Side-chain replacements in a nanobody against a Flavobacterium sigma factor sensor

The target, a sensor of an ECF-type sigma factor from Flavobacterium, possibly a single domain of it: MKKLLLTLLICASSISFAQEGREGGRIDAMRIAFITERLELTPAEAEKFWPVYNAYRSREKEIRKSKYMTVRGINNANLTEKEAATALAEIEKGETDLHENRRGFISKLKQIIPALKILKLKKAEDDFNRQLLKRYRNNKD

The starting nanobody: QVQLQESGGGLVQAGGSLRLSCAASGSVVKDNVVGWYRQAPGKQREFVAISGGGIAMYAGSVKGRFTISRDNAKNTVYLQMNSLEPEDTAVYYCNVFVGKVNYWGQGTQVTVSA

In silico complex, binder last:
């Protein structure tokens, strides 16, 4: 019974994770197609750009998740002054890590695509996120 | 390598409907991002619709009027266009994104008269 129950819990967690991964993966695929078109990436540029962009985004998500977990822990606990100081330092490190991650990403992109296309990336990301938000709002109706 | 051919364009009066079709060479529609874009004379090509894995997103100007769909067995992408307006007049291009490369059709003209 405990072995079967544990197996069912693991399977349920795996099913839920796979479901989220599939939807996230489909949105990421659409993001890749959208940005590739907007930046007018050549096949050669796209081949080099996307591994770098994906690594950048993966690291960004990791840092933001860590910051979120720190902030959530603060809100759910009675902290000593020492614990609060540690949490503050973790938040400050997270901000630094985000900045350094973005700076390193831009530095790598300069070796791959023209600066004009790098400038277009910010707008392309914003435009895609705006369309994604509109889809999300309409699905709530 | 991937070749796309649009059809179904034409002249239609405002308020009318058209259904565009895009036949692809090879089995590339099922597992890839597909889309429709359009270009009016003197303007840049603009996003109309994009779909991946049963999820679709639309430009604000066409939301609620246009529907992207696909038939995997026929390796075909569709755009159902309802409540057409003169501002929808453009050459419409089918798009499939395969292996980090955008493939395009030749385009089909849609003209919406007042």
């Amino acid at each position: 019974m405990k072995k079967l129950l544990l197996t069912l819990l693991i399977c349920a967690s795996s099913i839920s994770f796979a479901q989220e991964g599939r939807e996230g993966g489909r949105i990421d695929a659409m993001r890749i197609a959208f940005i590739t078109e907007r930046l007018e990436l050549t096949p050669a540029e796209a081949e080099k750009f996307w591994p770098v962009y994906n690594a950048y985004r993966s690291r960004e998500k990791e840092i933001r998740k860590s910051k979120y977990m720190t902030v959530r822990g603060i809100n759910n606990a009675n902290l000593t002054e020492k614990e609060a100081a540690t949490a503050l330092a973790e938040i400050e490190k997270g901000e630094t890590d985000l900045h350094e991650n973005r700076r390193g990403f831009i530095s790598k992109l300069k070796q791959i695509i023209p600066a004009l296309k790098i400038l277009k990336l910010k707008k392309a990301e914003d435009d895609f996120n705006r369309q994604l938000l509109k889809r999300y709002r309409n699905n709530k109706d | 390598q991937v070749q796309l051919q649009e059809s179904g364009g034409g002249l239609v009066q405002a308020g009318g409907s058209l259904r565009l079709s895009c036949a692809a060479s090879g089995s590339v529609v099922k597992d890839n991002v597909v889309g429709w874009y359009r270009q009016a004379p003197g303007k840049q090509r603009e996003f109309v619709a994009i779909s991946g894995g049963g999820i679709a997103m639309y430009a604000g100007s066409v939301k609620g009027r246009f529907t992207i769909s696909r038939d995997n067995a026929k390796n075909t992408v569709y755009l159902q266009m309802n409540s057409l307006e003169p501002e929808d007049t453009a050459v419409y291009y089918c798009n499939v994104f395969v292996g980090k490369v955008n493939y395009w059709g030749q385009g089909t003209q849609v003209t919406v008269s007042a």

The site is helical, comprising target residues between Glu23 and Trp50 and a second stretch from Phe128 to Asn139. It mixes hydrophobic side chains, such as Met30, Phe34 and Leu132, with charged ones, such as Arg26 and Glu37. Numbering runs sequentially along each chain, without an antibody scheme. All structures and effects on binding described here are computed, and none is measured at the bench. Each mutant is made from, and compared with, the best design so far, the incumbent.

Replacing phenylalanine 97 with leucine, in CDR3, reduces predicted binding. The ring lies against the target's Ile32, Ala33 and Thr36, and with leucine the complex cannot be modelled reliably. A smaller side chain probably covers this stretch of helix less well.

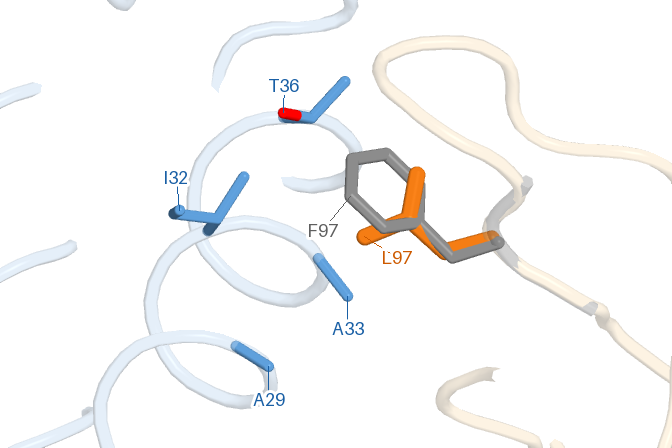
Phenylalanine 97 to leucine, overlaid on the earlier pose near Ile32, Ala33 and Thr36, with the old side chain gray, the new one orange and target residues blue. Here and below, any dashes link polar atoms that lie close in one sampled model; the description keeps to bonds found in a majority of the models.

Alanine 56 to histidine, in CDR2, also underperforms in silico. The alanine only grazes the target's Arg135, and the mutant has no dependable placement. So slight a contact does not explain the loss.

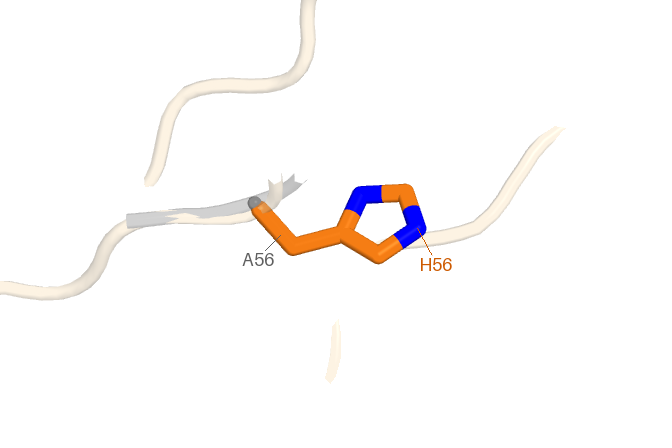
Alanine 56 to histidine, overlaid on the earlier pose, with no target residue near enough to draw.

With serine 51 changed to leucine, predicted binding is weaker. This CDR2 serine hardly reaches the target's Met30, and leucine leaves the binding mode uncertain. The extra bulk may disturb the loop itself.

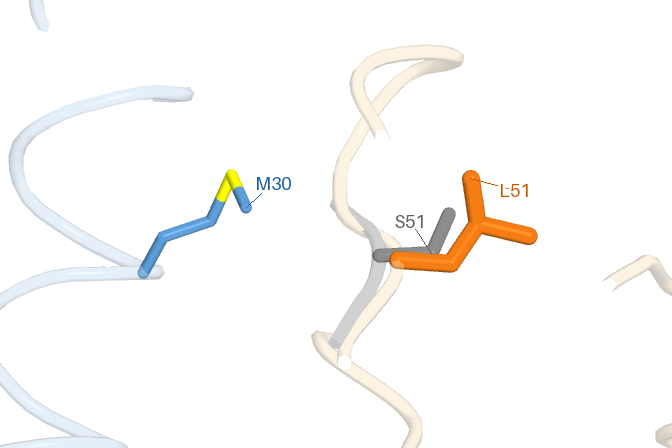
Serine 51 to leucine, beside the target's Met30.

Glycine 54 to aspartate, in CDR2, improves predicted binding. Glycine makes no consistent contact, whereas the carboxylate forms a salt bridge with the target's Arg26. The backbone hydrogen bond from the nanobody's Gly53 to that arginine disappears, but the charge pair apparently more than compensates. This mutant becomes the incumbent.

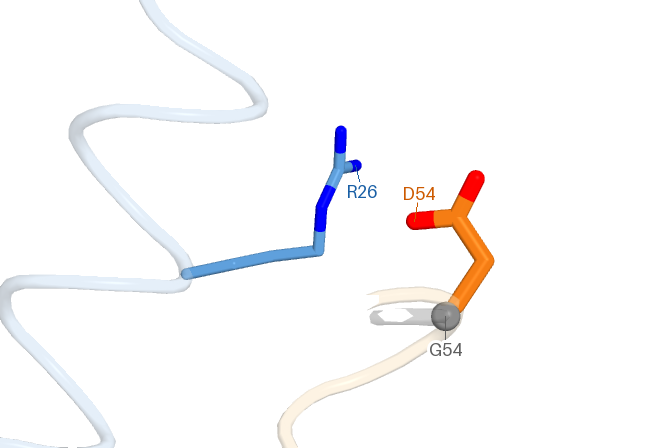
Glycine 54 to aspartate, beside the target's Arg26.

Taking aspartate 54 on to leucine makes predicted binding much weaker. Leucine is of similar size but cannot pair with the target's Arg26, and no convincing complex emerges. Charge seems to be what counts here, and aspartate stays.

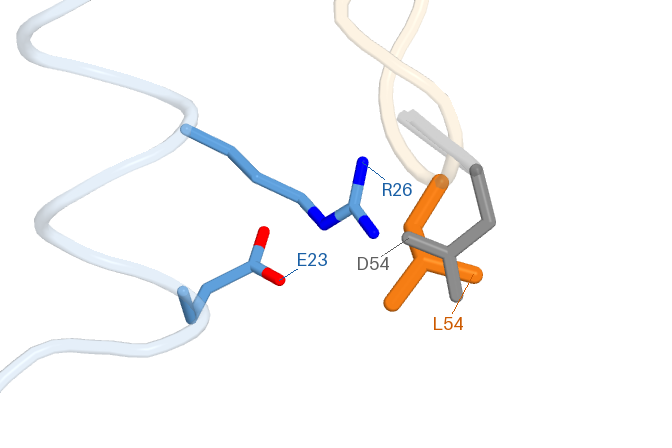
Aspartate 54 to leucine, near the target's Glu23 and Arg26.

The asparagine 102 to leucine mutant, in CDR3, is predicted to bind more tightly. Asparagine merely brushes the target's Ala33, Thr36 and Glu37, while leucine packs against the latter two. Their methyl and methylene groups plausibly offer it a nonpolar surface, polar though both residues are. The nanobody's Met57 also picks up a contact with the target's Arg135. Leu102 joins Asp54 in the incumbent.

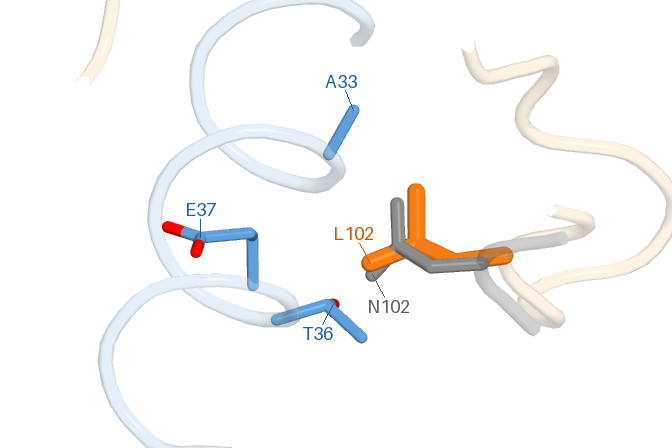
Asparagine 102 to leucine, with the target's Ala33, Thr36 and Glu37.

Tyrosine 58 to phenylalanine, in CDR2, leaves predicted binding essentially unchanged. Either ring only skims the target's Gln131, so the hydroxyl appears to contribute little. The incumbent keeps tyrosine.

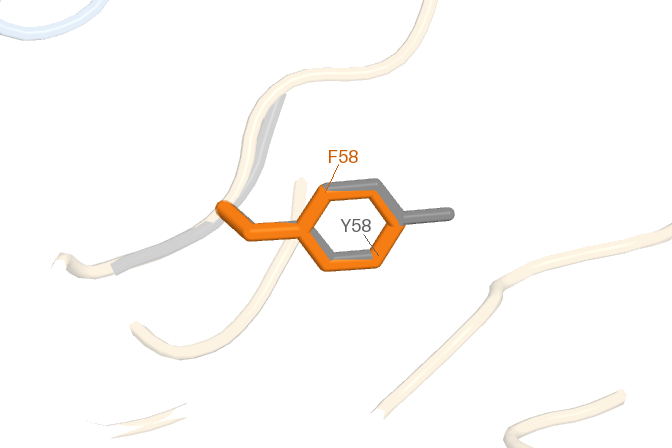
Tyrosine 58 to phenylalanine, with no target residue in drawing range.

Changing isoleucine 55 to leucine makes no appreciable difference to predicted binding. In this CDR2 position isoleucine rests on the target's Glu23, Arg26, Ile27, Met30 and Arg135. Leucine keeps all but Ile27, and the nanobody's Met57 lets go of Arg135. The surface seems to accept either branching pattern, and isoleucine remains.

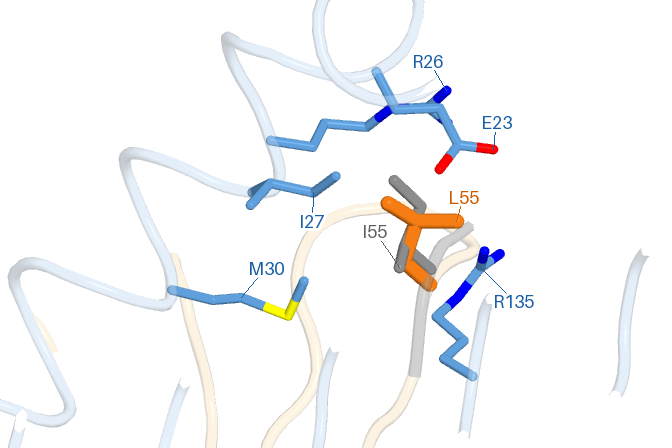
Isoleucine 55 to leucine, among the target's Glu23, Arg26, Ile27, Met30 and Arg135.

For tyrosine 58 to glutamate, predicted binding is again about the same, and the replacement is not kept. Glutamate has the same marginal contact with the target's Gln131. That an acid can stand in for a ring suggests this side chain is peripheral to the interface.

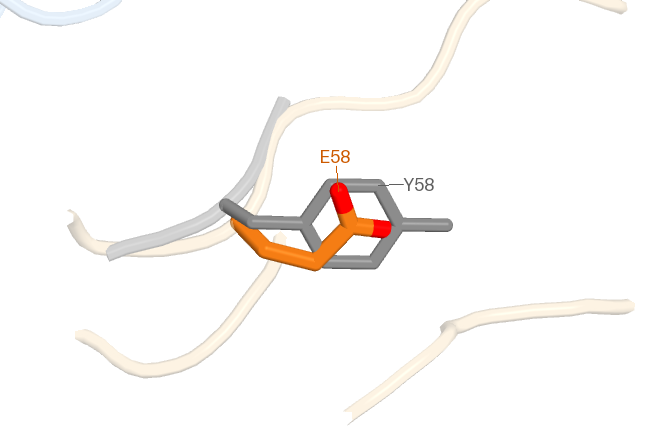
Tyrosine 58 to glutamate, with no target residue close enough to show.

Phenylalanine 97 to valine greatly reduces predicted binding. Where the ring covers the target's Ile32, Ala33 and Thr36, valine yields no trustworthy arrangement. Together with the leucine mutant, this suggests that hydrophobicity alone is insufficient and that the ring's reach or flat face matters.

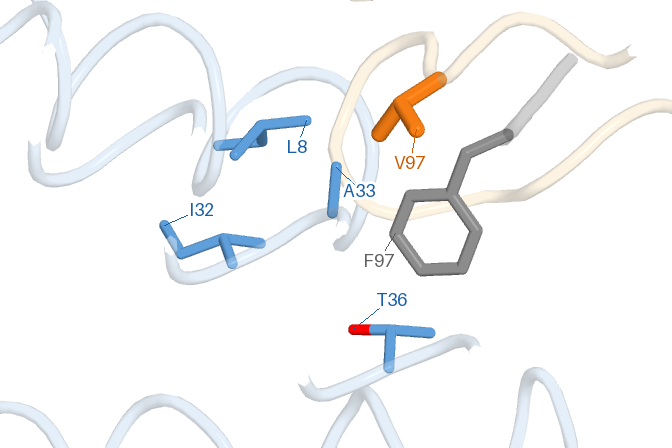
Phenylalanine 97 to valine, with the target's Leu8, Ile32, Ala33 and Thr36.

Glycine 52 to histidine, in CDR2, outperforms the incumbent in silico. Glycine scarcely meets the target's Arg26 and Met30, but the imidazole packs against both, presumably filling vacant space. Neighboring contacts rearrange too: the nanobody's Phe47, Ile55 and Met57 gain the target's Leu132, Tyr136 and Leu133, respectively, while its Ile50, Ile55 and Met57 lose Phe34, Arg135 and Met30. The benefit may come partly from this reseating. His52 is carried forward.

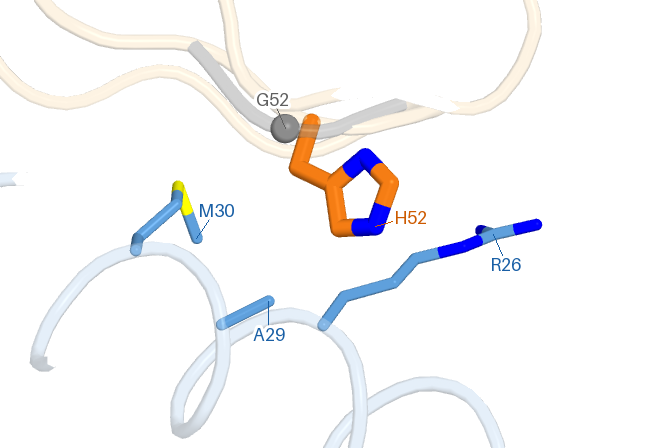
Glycine 52 to histidine, with the target's Arg26, Ala29 and Met30.

Predicted binding is far weaker when isoleucine 50 becomes tyrosine. This CDR2 isoleucine sits against the target's Met30, and the mutant cannot be placed with confidence. A long, rigid ring with a polar tip is probably too much for that space.

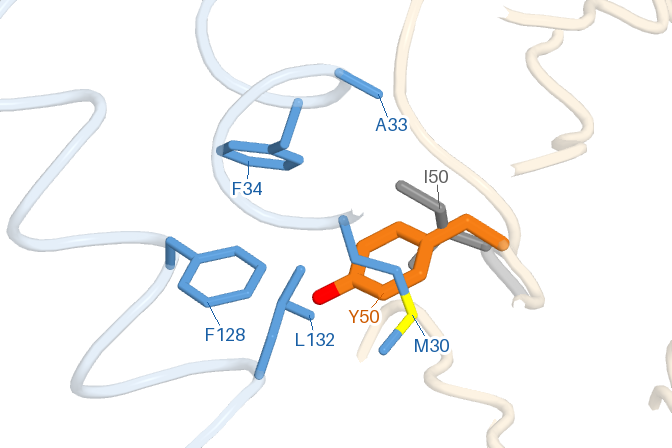
Isoleucine 50 to tyrosine, overlaid on the earlier pose near the target's Met30, Phe34, Phe128 and Leu132.

Aspartate 54 to tryptophan sharply reduces predicted binding. The salt bridge to the target's Arg26 goes, and the indole finds no lasting partner. The nanobody shifts, its Arg45, Phe47 and Ile55 losing their packing on the target's Glu37, Leu132 and Tyr136. As with leucine, hydrophobic bulk seems a poor substitute for the acid.

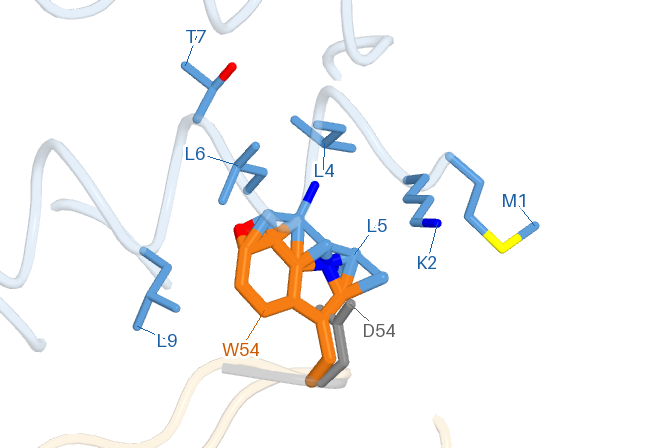
Aspartate 54 to tryptophan, with the old binder overlaid on the new pose near target residues including Met1, Lys2, Leu4 and Leu5.

Methionine 57 to leucine, in CDR2, performs on a par with the incumbent in silico. Methionine packs against the target's Phe128, Leu132, Leu133 and Tyr136, and leucine trades Leu133 for Met30 while keeping the rest. Either nonpolar chain appears to suit this patch, and methionine is retained.

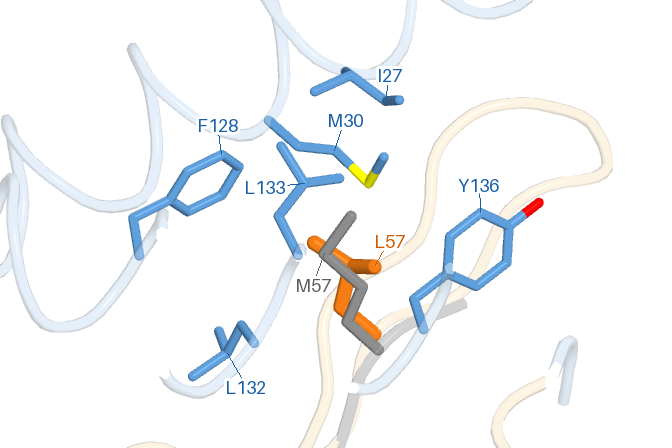
Methionine 57 to leucine, among the target's Met30, Phe128, Leu132, Leu133 and Tyr136.

The serine 51 to arginine mutant is predicted to bind more weakly. Arginine, like serine, makes only glancing contact with the target's Met30. However, the nanobody's Phe47, Ile55 and Met57 give up Leu132, Tyr136 and Leu133, the target contacts that arrived with His52. Ile55 returns to Arg135, and Met57 to Met30 and Gln131. As with leucine here, a large side chain may act indirectly by altering how the loop sits.

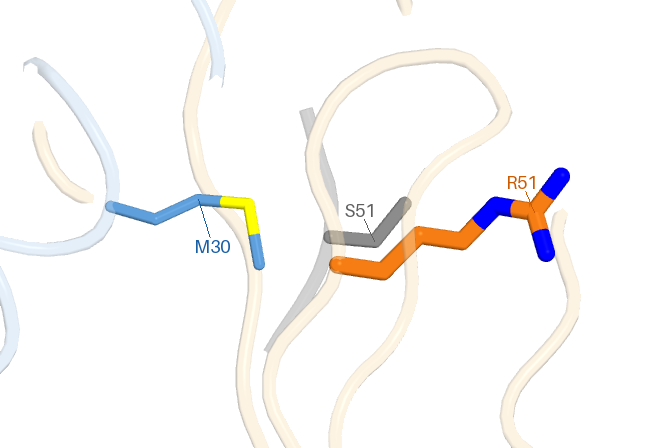
Serine 51 to arginine, beside the target's Met30.

Histidine 52 to lysine underperforms badly in silico. Instead of packing on the target's Arg26 and Met30, lysine hydrogen bonds to the backbone of Glu37 in a displaced complex. The nanobody's Arg45, Phe47 and Ile55 no longer pack on the target's Glu37, Leu132 and Tyr136. A positive charge is probably unwelcome beside Arg26, and lysine lacks the ring's flat surface.

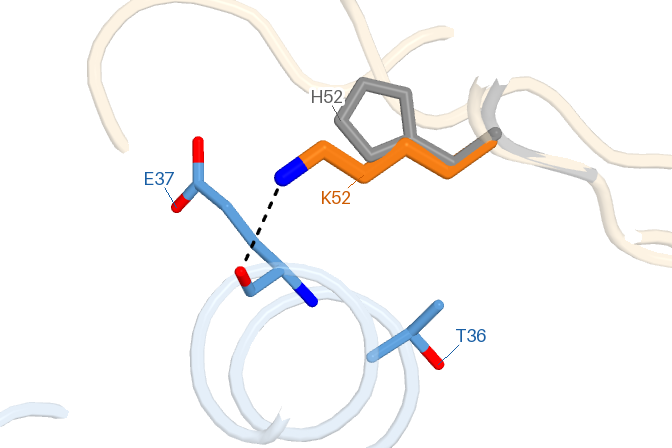
Histidine 52 to lysine, with the old binder overlaid on the new pose near the target's Thr36 and Glu37.

The best design carries glycine 52 to histidine, glycine 54 to aspartate and asparagine 102 to leucine. Its interface is modelled with confidence, and its predicted binding is much stronger than that of the starting nanobody.

Its sequence: QVQLQESGGGLVQAGGSLRLSCAASGSVVKDNVVGWYRQAPGKQREFVAISHGDIAMYAGSVKGRFTISRDNAKNTVYLQMNSLEPEDTAVYYCNVFVGKVLYWGQGTQVTVSA

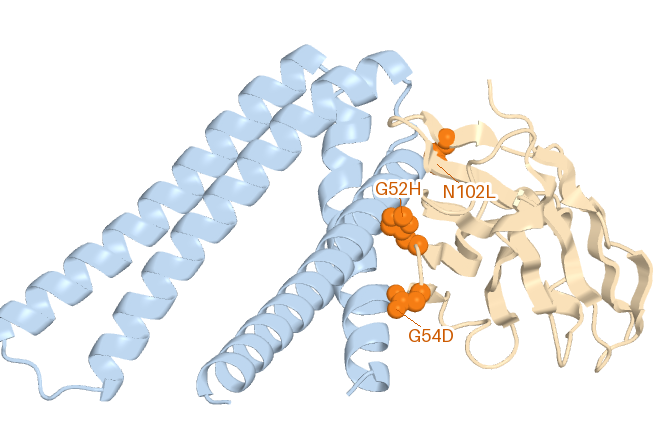
The final complex, with the target pale blue, the nanobody pale orange and the side chains that differ from the start as orange spheres.

For this target, the predictions favor a CDR2 with an acid at 54 to pair with Arg26 and a histidine ring at 52 against Arg26 and Met30. They favor aliphatic side chains at 50 and 55 on Met30, and at 57 on the patch around Phe128, Leu132 and Tyr136, with leucine an acceptable alternative at 55 or 57. In CDR3, they favor phenylalanine at 97 over Ile32, Ala33 and Thr36, and leucine at 102 on Thr36 and Glu37. The nanobody's framework also contributes in the model, though untested by replacement: Arg45 forms a salt bridge with the target's Glu37, and Phe47 lies on Phe34 and Leu132. Position 58 tolerates quite different side chains. The predictions argue against added bulk at 50, 51 and 56, lysine at 52, large hydrophobic residues at 54, and smaller aliphatic residues at 97.